# Side-chain swaps in an antibody Fv against an allophanate hydrolase-related protein

The target is an allophanate hydrolase-related protein from Actinomycetes, possibly a single domain of it.

Target sequence: MGVFTQRGSSPVPPFASVTDATFLGPVRTAPRYRFWSFRDEFPGLEAVDADGWSVPGELYAVSYVVLRDRLLPLEPPELELSVIELADGSGSLSMRVRANVLAGAVEIRHPDGWLGHLAARNGS

Starting Fv, with heavy (HC) and light (LC) chains each numbered sequentially: VH: EVQLLESGPGLVKPSQTLSLTCTVSGGSVSSRAYAWSWIRQHPGKGLEWIGYILYKGITEYNPSLKSRVAMSVDTSKNQFSLTLSSVTAADTAVYYCARMNRYSGTISIWGQGTLVTVSS VL: DIQMTQSPSSLSASVGDRVTIACRASQSIVYFLNWYQQKPGKAPKLLIYAAIFLHSGVPSRFSGSGSGTDFTLTISSVRPEDFATYFCQQVFDWSLTFGQGTKVDIK

Predicted starting complex, target first:
């Protein structure tokens, strides 16, 4: 099984503390997602019917026990576990925005995704 | 603006327990986005990660220290703490508390550091 | 633990020099590497994350490169405020290992 995370958004503590989490490489979503920053603390995916793009991220293999006990309890209330489509047409688990949480969120349009967005703040 | 400040005794006798507290201002120790870390630096040497504590008290410790380390969070005081038991002179170091962002793997906010000397 | 080895341990440079610092991991850490700057008596400051991205407010004369096991921090034209000690850190696994540091001194 795979868990897609946003590029460079690997939460080092949870993945680093799990010996059976395996990094499978960088990936991109299908071009059907928008991408949002919540207070520049964490990002989230929004599935859309039009005007989406291929968001960069990272794919990991984890067990369902790790997902249940180490990953999901730490996720913010704005996000929920969902199945998303990757650029190659396959499916993966990832964190998607819940309904009605986007007030105050800032859309990420940076081609390098989360890490690029953070680096570009304040004209860096 | 988030700031971190270490507090605790600067001198600890061998075999005793070193206790440090980090006070967080301008942010919440309960945030799910962060891991609250302790890092130390021996005199004239490099940095050594000690451990971190996450939302709901999930901890991870450096294995070389794990048998002697404990960490906790006090949400009412907006603080997180470190204890290191059975100290020796080898534990003399500057101790930093730090905030690690779980979604970038970065430590961009550090306390000023506090020197702890282990001596008779 | 993943061991992080920096080279050189120290170097001397004149203002305006190009400075390069190497960091080698004992196993692949992909791109999960950070660089920090530390001045005497101060906490480290984050410079670069994920091997190549500049942290907010870091001058563009700093750059990072590399992936896998071999990484480089470059200062394109060193300034007086850049004389400091530099550390790499792997964030690939839980051990969060730092390199031993590279001191950059004025010549």

All structures and effects on binding here are computed predictions, not measurements.

## The heavy-chain loops and their light-chain neighbours

Step 1. Introduce HC A33V and LC W94S, and what you get is no real shift in predicted binding. In CDR-H1, Val33 rests against target Glu41, which alanine only grazes, but HC Tyr34 loses its hold on that glutamate. In CDR-L3, Ser94 gives up most of tryptophan's contact with target Ala16 and Ser17. Gains and losses may cancel, and the starting design remains the reference.

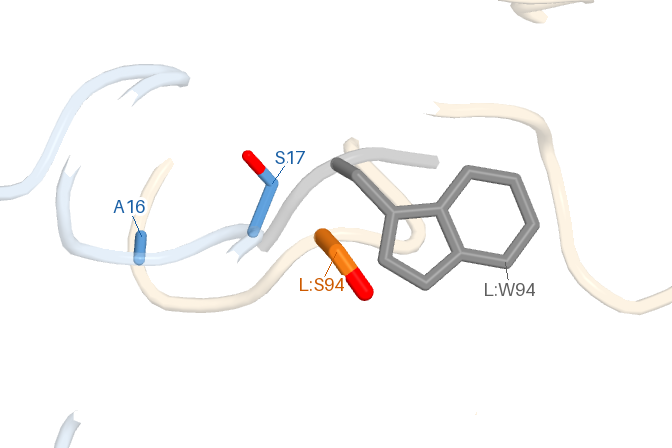
LC W94S beside Ala16 and Ser17, with the old side chain gray, the new one orange and target residues blue. Only one of the repeated predictions is pictured each time, with dashes for its possible hydrogen bonds; a bond that most other predictions lack is treated as absent in the text.

Step 2. If HC E60T and HC Y103M were made, binding would probably be badly compromised. In CDR-H2, a salt bridge to target Arg70 becomes a hydrogen bond. In CDR-H3, Tyr103 lies against target Phe42, Pro43 and Trp114 and hydrogen-bonds to Glu75. Methionine, lacking ring and hydroxyl, meets target Gly8 and Ser10 instead, and the pose moves. Either loss could matter, and neither swap is kept.

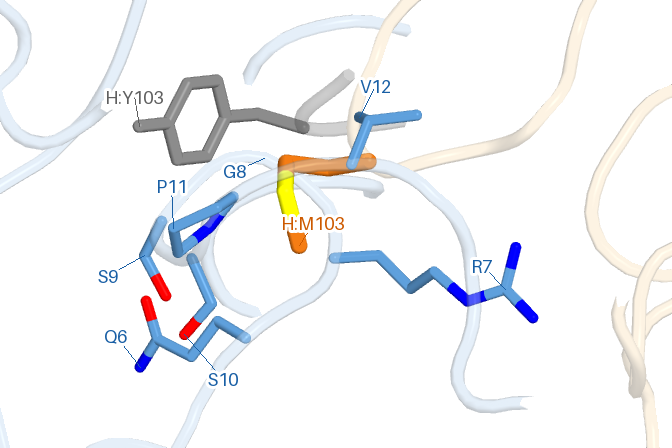
HC Y103M with the target stretch from Gln6 to Val12.

Step 3. Upon HC Y55G and LC A50L, the complex is predicted to form far less readily. HC Tyr55 only brushes target Pro73 and Leu74, and LC Ala50 only brushes Leu115. The variant has no dependable pose, so contacts cannot explain the result. Glycine might loosen CDR-H2, or leucine might crowd CDR-L2. The reference stands.

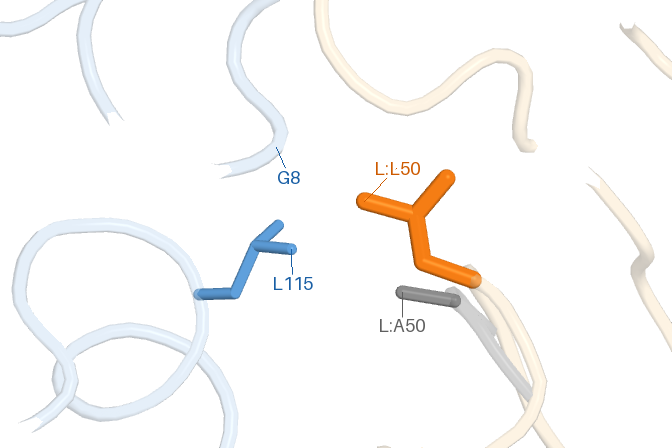
LC A50L near target Gly8 and Leu115, with the variant laid onto the earlier pose.

Step 4. The HC A33R, LC Y31N variant looks like a much worse binder than the reference in the prediction. HC Arg33 touches target Glu41 without forming a salt bridge, while HC Tyr34 loses its contacts there. In CDR-L1, Asn31 hydrogen-bonds to target Arg7, abandoning tyrosine's bond to Glu58. Support at both glutamates thus erodes, plausibly costing more than the new bonds repay. Both swaps are dropped.

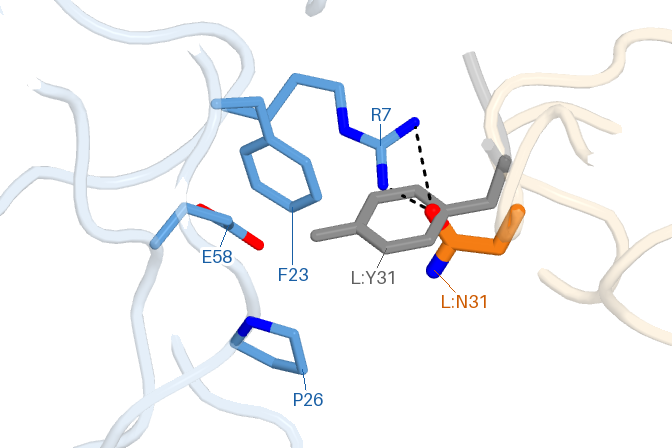
LC Y31N with target Arg7, Phe23, Pro26 and Glu58.

Step 5. Given HC A33V and HC G105S, the variant is expected to surpass the reference in binding the target. Val33 now meets both Glu41 and Phe42 of the target, a fit that suits a compact hydrophobic group. Ser105 makes no consistent contact, whereas glycine skims target Val12, so any contribution may come through the shape of CDR-H3. Valine brings no net gain with its step 1 partner, so credit stays with the pair. This becomes the reference.

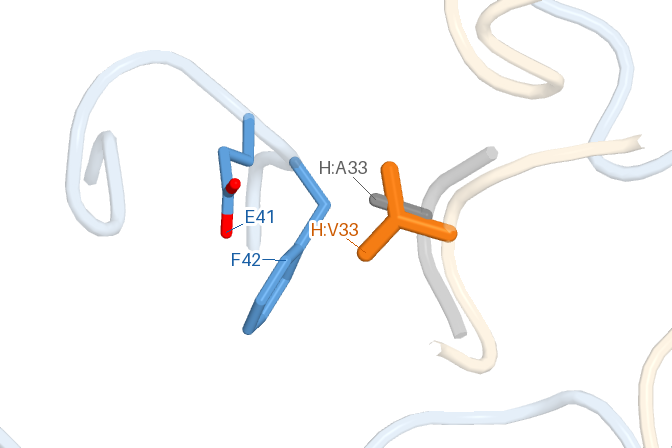
HC A33V beside target Glu41 and Phe42.

## Around target Leu118, Leu74 and Glu75

Step 6. Introduce HC Y34F and HC S104M, and predicted binding stays about level. Phe34 still leans on target Glu41 but has no hydroxyl to bond with it, and HC Asn101 loses its bond to that residue's backbone. Met104 settles against target Leu118, which serine scarcely reaches. Hydrophobic contact may offset the polar losses. The reference is unchanged.

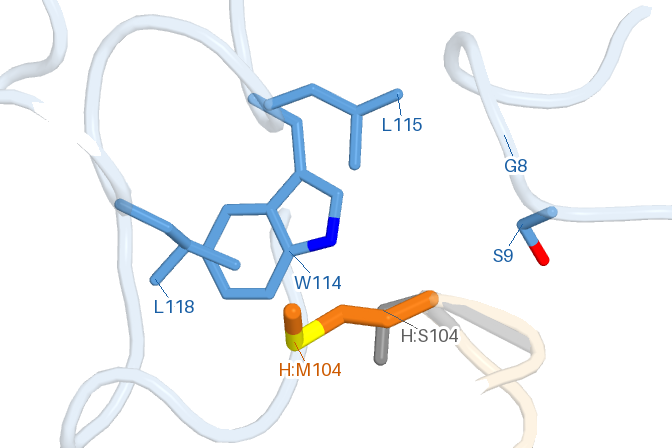
HC S104M with target Gly8, Ser9, Trp114, Leu115 and Leu118.

Step 7. If HC R32N and HC Y52W were made, binding would probably be little affected. Asn32 keeps arginine's contact with target Leu74 and bonds to the backbone there instead of at Glu75, suggesting that a neutral polar group can serve. Trp52 covers target Val12, Pro13 and Pro14, where tyrosine only grazes Pro13, yet the pair brings no net benefit and is not kept.

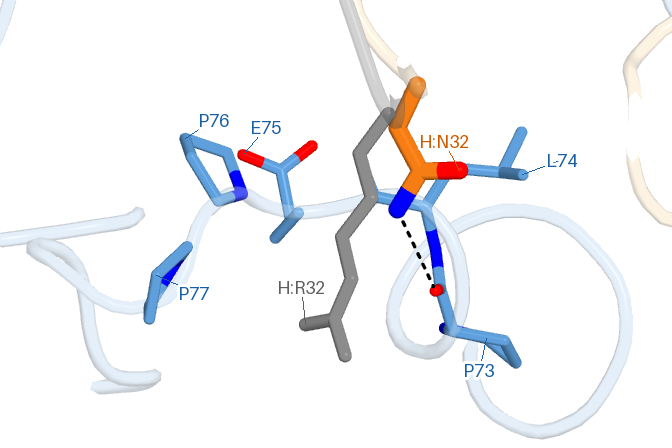
HC R32N along the target stretch from Pro73 to Pro77.

Step 8. Upon HC S104M and LC W94S, the modelled complex forms less readily. HC Met104 again reaches target Leu118, but LC Ser94 surrenders tryptophan's contacts with Pro14, Phe15 and Ala16. HC Val33 also leaves target Phe42, and HC Tyr34 loses its bond to Glu41. Each swap has appeared in a neutral pair, so the cost seems to depend on context. The reference holds.

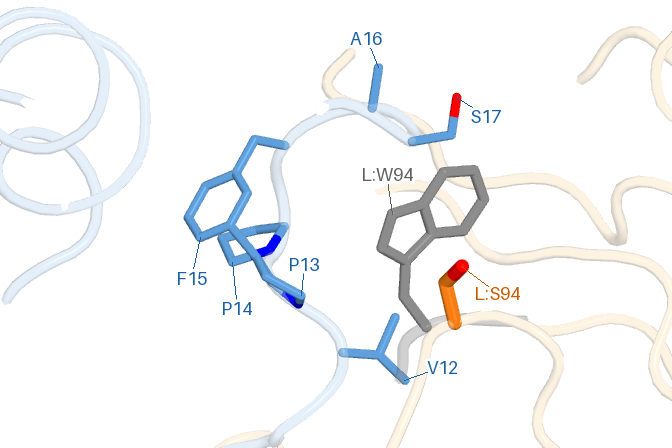
LC W94S beside the target stretch from Val12 to Ser17.

Step 9. The HC Y55R, HC Y103R variant looks like a far weaker binder than the reference, as modelled. Arg55 finds no lasting partner. Arg103 gains a salt bridge with target Glu75 but loses tyrosine's contacts with Pro43 and Trp114. The pose shifts, taking HC Val33 off target Glu41 and Phe42. Together with step 2, this suggests that the site prefers an aromatic ring, although neither step isolates position 103. Both swaps are discarded.

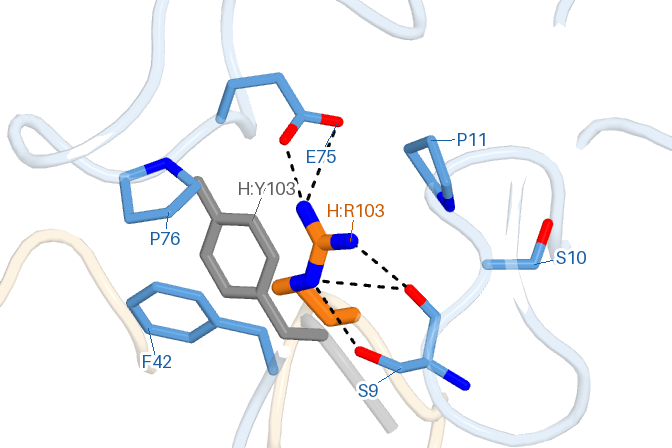
HC Y103R with target Ser9, Ser10, Pro11, Phe42, Glu75 and Pro76, the old binder laid onto the new pose.

## The Glu41 patch and the light-chain face

Step 10. Given HC V33R and LC F92W, the variant is expected to fall far short of the reference. In the reference, HC Val33 sits against target Glu41 and Phe42, and LC Phe92 in CDR-L3 against Phe23. Both replacements are bulkier and might not fit, but no reliable pose emerges to show this. Neither is carried forward.

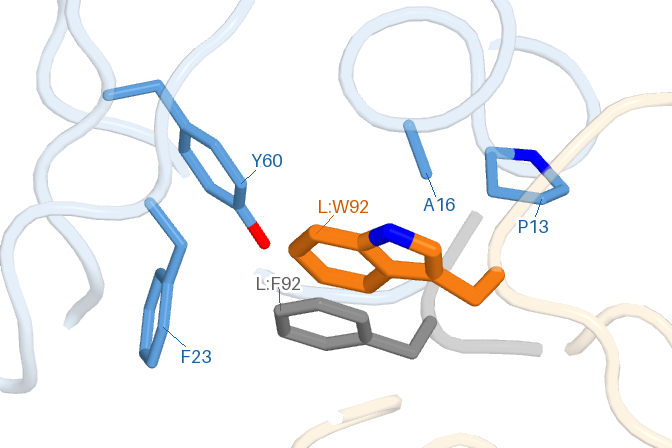
LC F92W with target Pro13, Ala16, Phe23 and Tyr60.

Step 11. Introduce HC R102L and LC Y31L, and the prediction is a decline in binding. In CDR-H3, Leu102 touches target Pro14 instead of arginine's partner, Leu74, and neighbouring HC Asn101 loses its bond to the Glu41 backbone. LC Leu31 cannot reproduce tyrosine's hydrogen bond to target Glu58 and finds no stable contact. These losses probably outweigh the added hydrophobicity, and the reference stays.

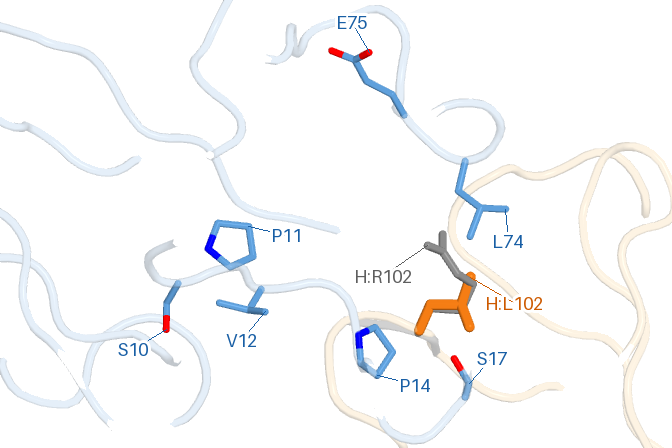
HC R102L among target Ser10, Pro11, Val12, Pro14, Ser17, Leu74 and Glu75.

Step 12. If HC V33E and LC Y31F were made, binding would probably be severely compromised. HC Glu33 puts a negative charge beside target Glu41, where repulsion is likely, and HC Tyr34 loses its bond there. LC Phe31 keeps the ring but, without the hydroxyl, hardly reaches target Glu58. Asparagine, leucine and phenylalanine all forfeit that bond, always in pairs predicted to bind less well. Both swaps are set aside.

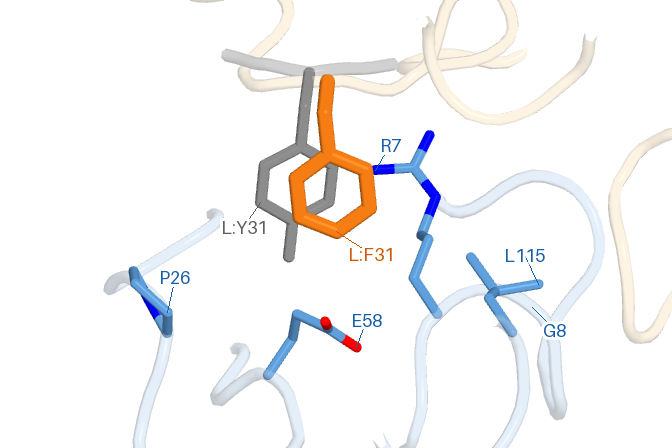
LC Y31F with target Arg7, Gly8, Pro26, Glu58 and Leu115.

## CDR-L2 and CDR-L1

Step 13. Upon HC N101I and LC F53L, the complex is predicted to form much less readily. Isoleucine lacks the amide with which HC Asn101 can bond to the target's Glu41 backbone. Leucine lacks the flat ring that LC Phe53, in CDR-L2, lays across target Asp112, Leu115, Gly116 and Ala119. The variant's placement is too uncertain to tell which matters more. The reference is retained.

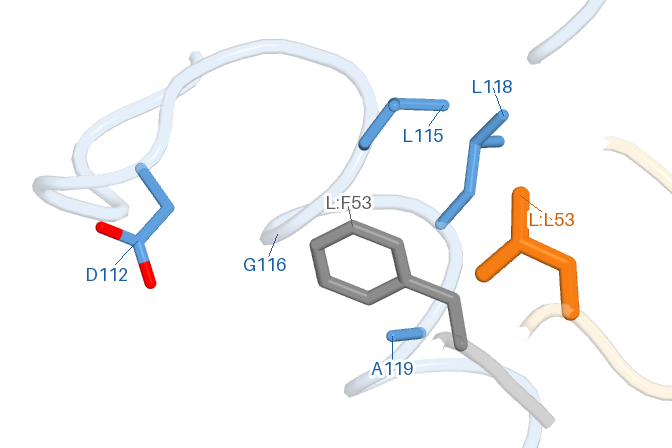
LC F53L with target Asp112, Leu115, Gly116, Leu118 and Ala119.

Step 14. The LC V30R, LC W94S variant looks like a better binder than the reference in the prediction. Arg30 preserves valine's contact with target Phe23 and adds a salt bridge to Glu58 and a hydrogen bond to Tyr60. Ser94 only skims the target from Pro13 to Ala16. HC Ser105 and LC Tyr31 gain bonds to the target's Gly8 backbone, while LC Phe32 leaves Phe23 and Glu58. As W94S also appears in neutral and unfavorable pairs, arginine is the likelier contributor, though it is not tested alone. Both swaps enter the reference.

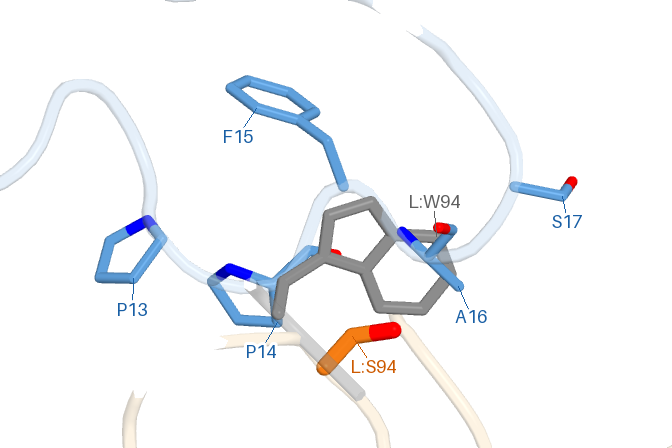
LC W94S beside the target stretch from Pro13 to Ser17.

Step 15. Given HC Y34F and LC F53Y, the variant is expected to outdo the reference in binding. HC Phe34 gives up the hydrogen bond to target Glu41 but stays against it. LC Tyr53 keeps the ring on target Leu115 and Ala119 and adds a hydrogen bond to Asp112. Since Y34F is part of a neutral pair in step 6, the new hydroxyl is a plausible but unproven source of the gain. This is the new reference.

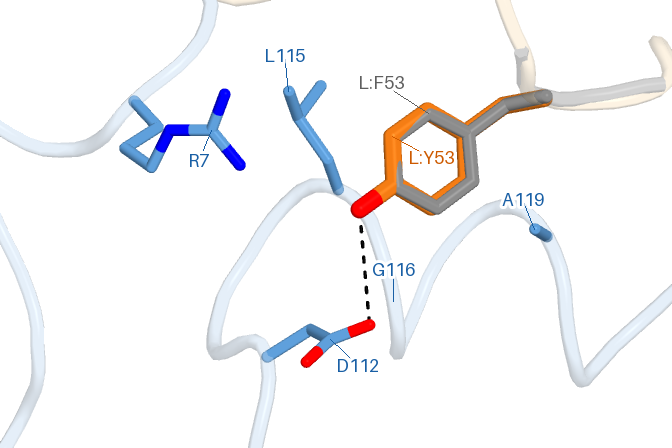
LC F53Y with target Arg7, Asp112, Leu115, Gly116 and Ala119.

Step 16. Introduce HC R32W and LC R30W, and what you get is a drop in predicted binding. HC Trp32 spreads from target Leu74 to Pro77 but loses the bond to the Glu75 backbone. LC Trp30 covers target Phe23, Gly25 and Pro26, sacrificing the links to Glu58 and Tyr60. HC Tyr103 also loses its backbone bond to target Ser9. Broader contact apparently does not replace these polar pairings, and neither swap is kept.

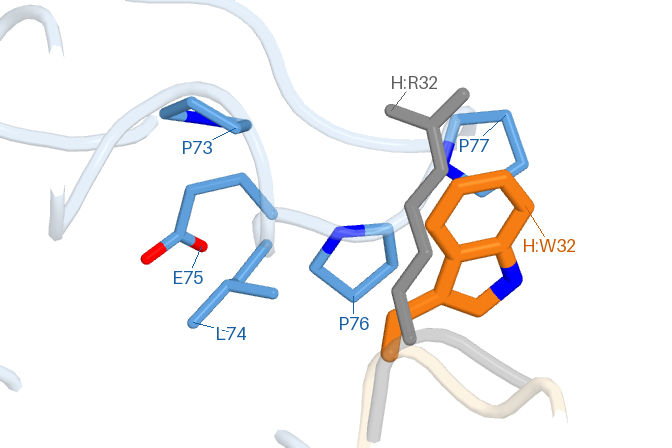
HC R32W along the target stretch from Pro73 to Pro77.

## What the target wants

The best design overall comes from step 15 and carries HC A33V, Y34F and G105S with LC V30R, F53Y and W94S. It is predicted to bind far better than the start, with a confidently modelled interface.

Final sequences: VH: EVQLLESGPGLVKPSQTLSLTCTVSGGSVSSRVFAWSWIRQHPGKGLEWIGYILYKGITEYNPSLKSRVAMSVDTSKNQFSLTLSSVTAADTAVYYCARMNRYSSTISIWGQGTLVTVSS VL: DIQMTQSPSSLSASVGDRVTIACRASQSIRYFLNWYQQKPGKAPKLLIYAAIYLHSGVPSRFSGSGSGTDFTLTISSVRPEDFATYFCQQVFDSSLTFGQGTKVDIK

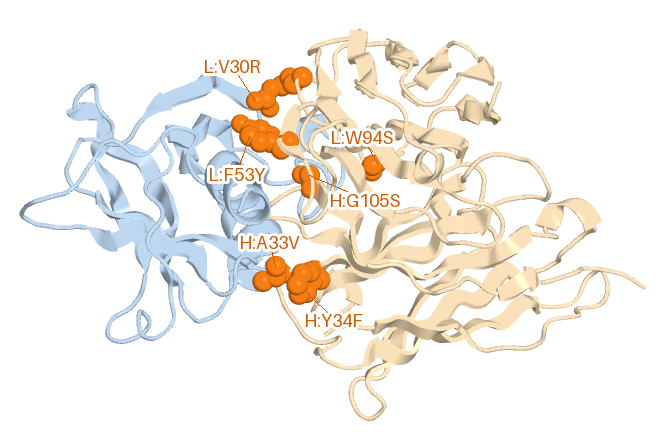
The whole final complex, with the target pale blue, the binder pale orange and side chains that differ from the start as orange spheres.

Every swap is tested in a pair, so preferences at single positions remain inferences. On the heavy chain, the predictions favor Tyr103, with its ring against target Phe42 and Trp114 and a hydrogen bond to Glu75. They favor compact, uncharged Val33 at target Glu41 and Phe42, with either phenylalanine or tyrosine at HC position 34. Polar HC Asn101 and Ser105 bond to the target backbone, HC Arg32, Tyr55 and Arg102 flank target Leu74, and HC Glu60 pairs with target Arg70.

On the light chain, they favor partners for the target's acidic residues: Arg30 and Tyr31 at Glu58, and Tyr53 at Asp112 with its ring over Leu115 and Ala119. Small LC Ala50 sits against target Leu115, while LC position 94 can do without tryptophan in some contexts.

The predictions argue against either charge at HC position 33, replacing HC Tyr103, removing the hydroxyl of LC Tyr31, and trading the salt bridge of LC Arg30 for bulk.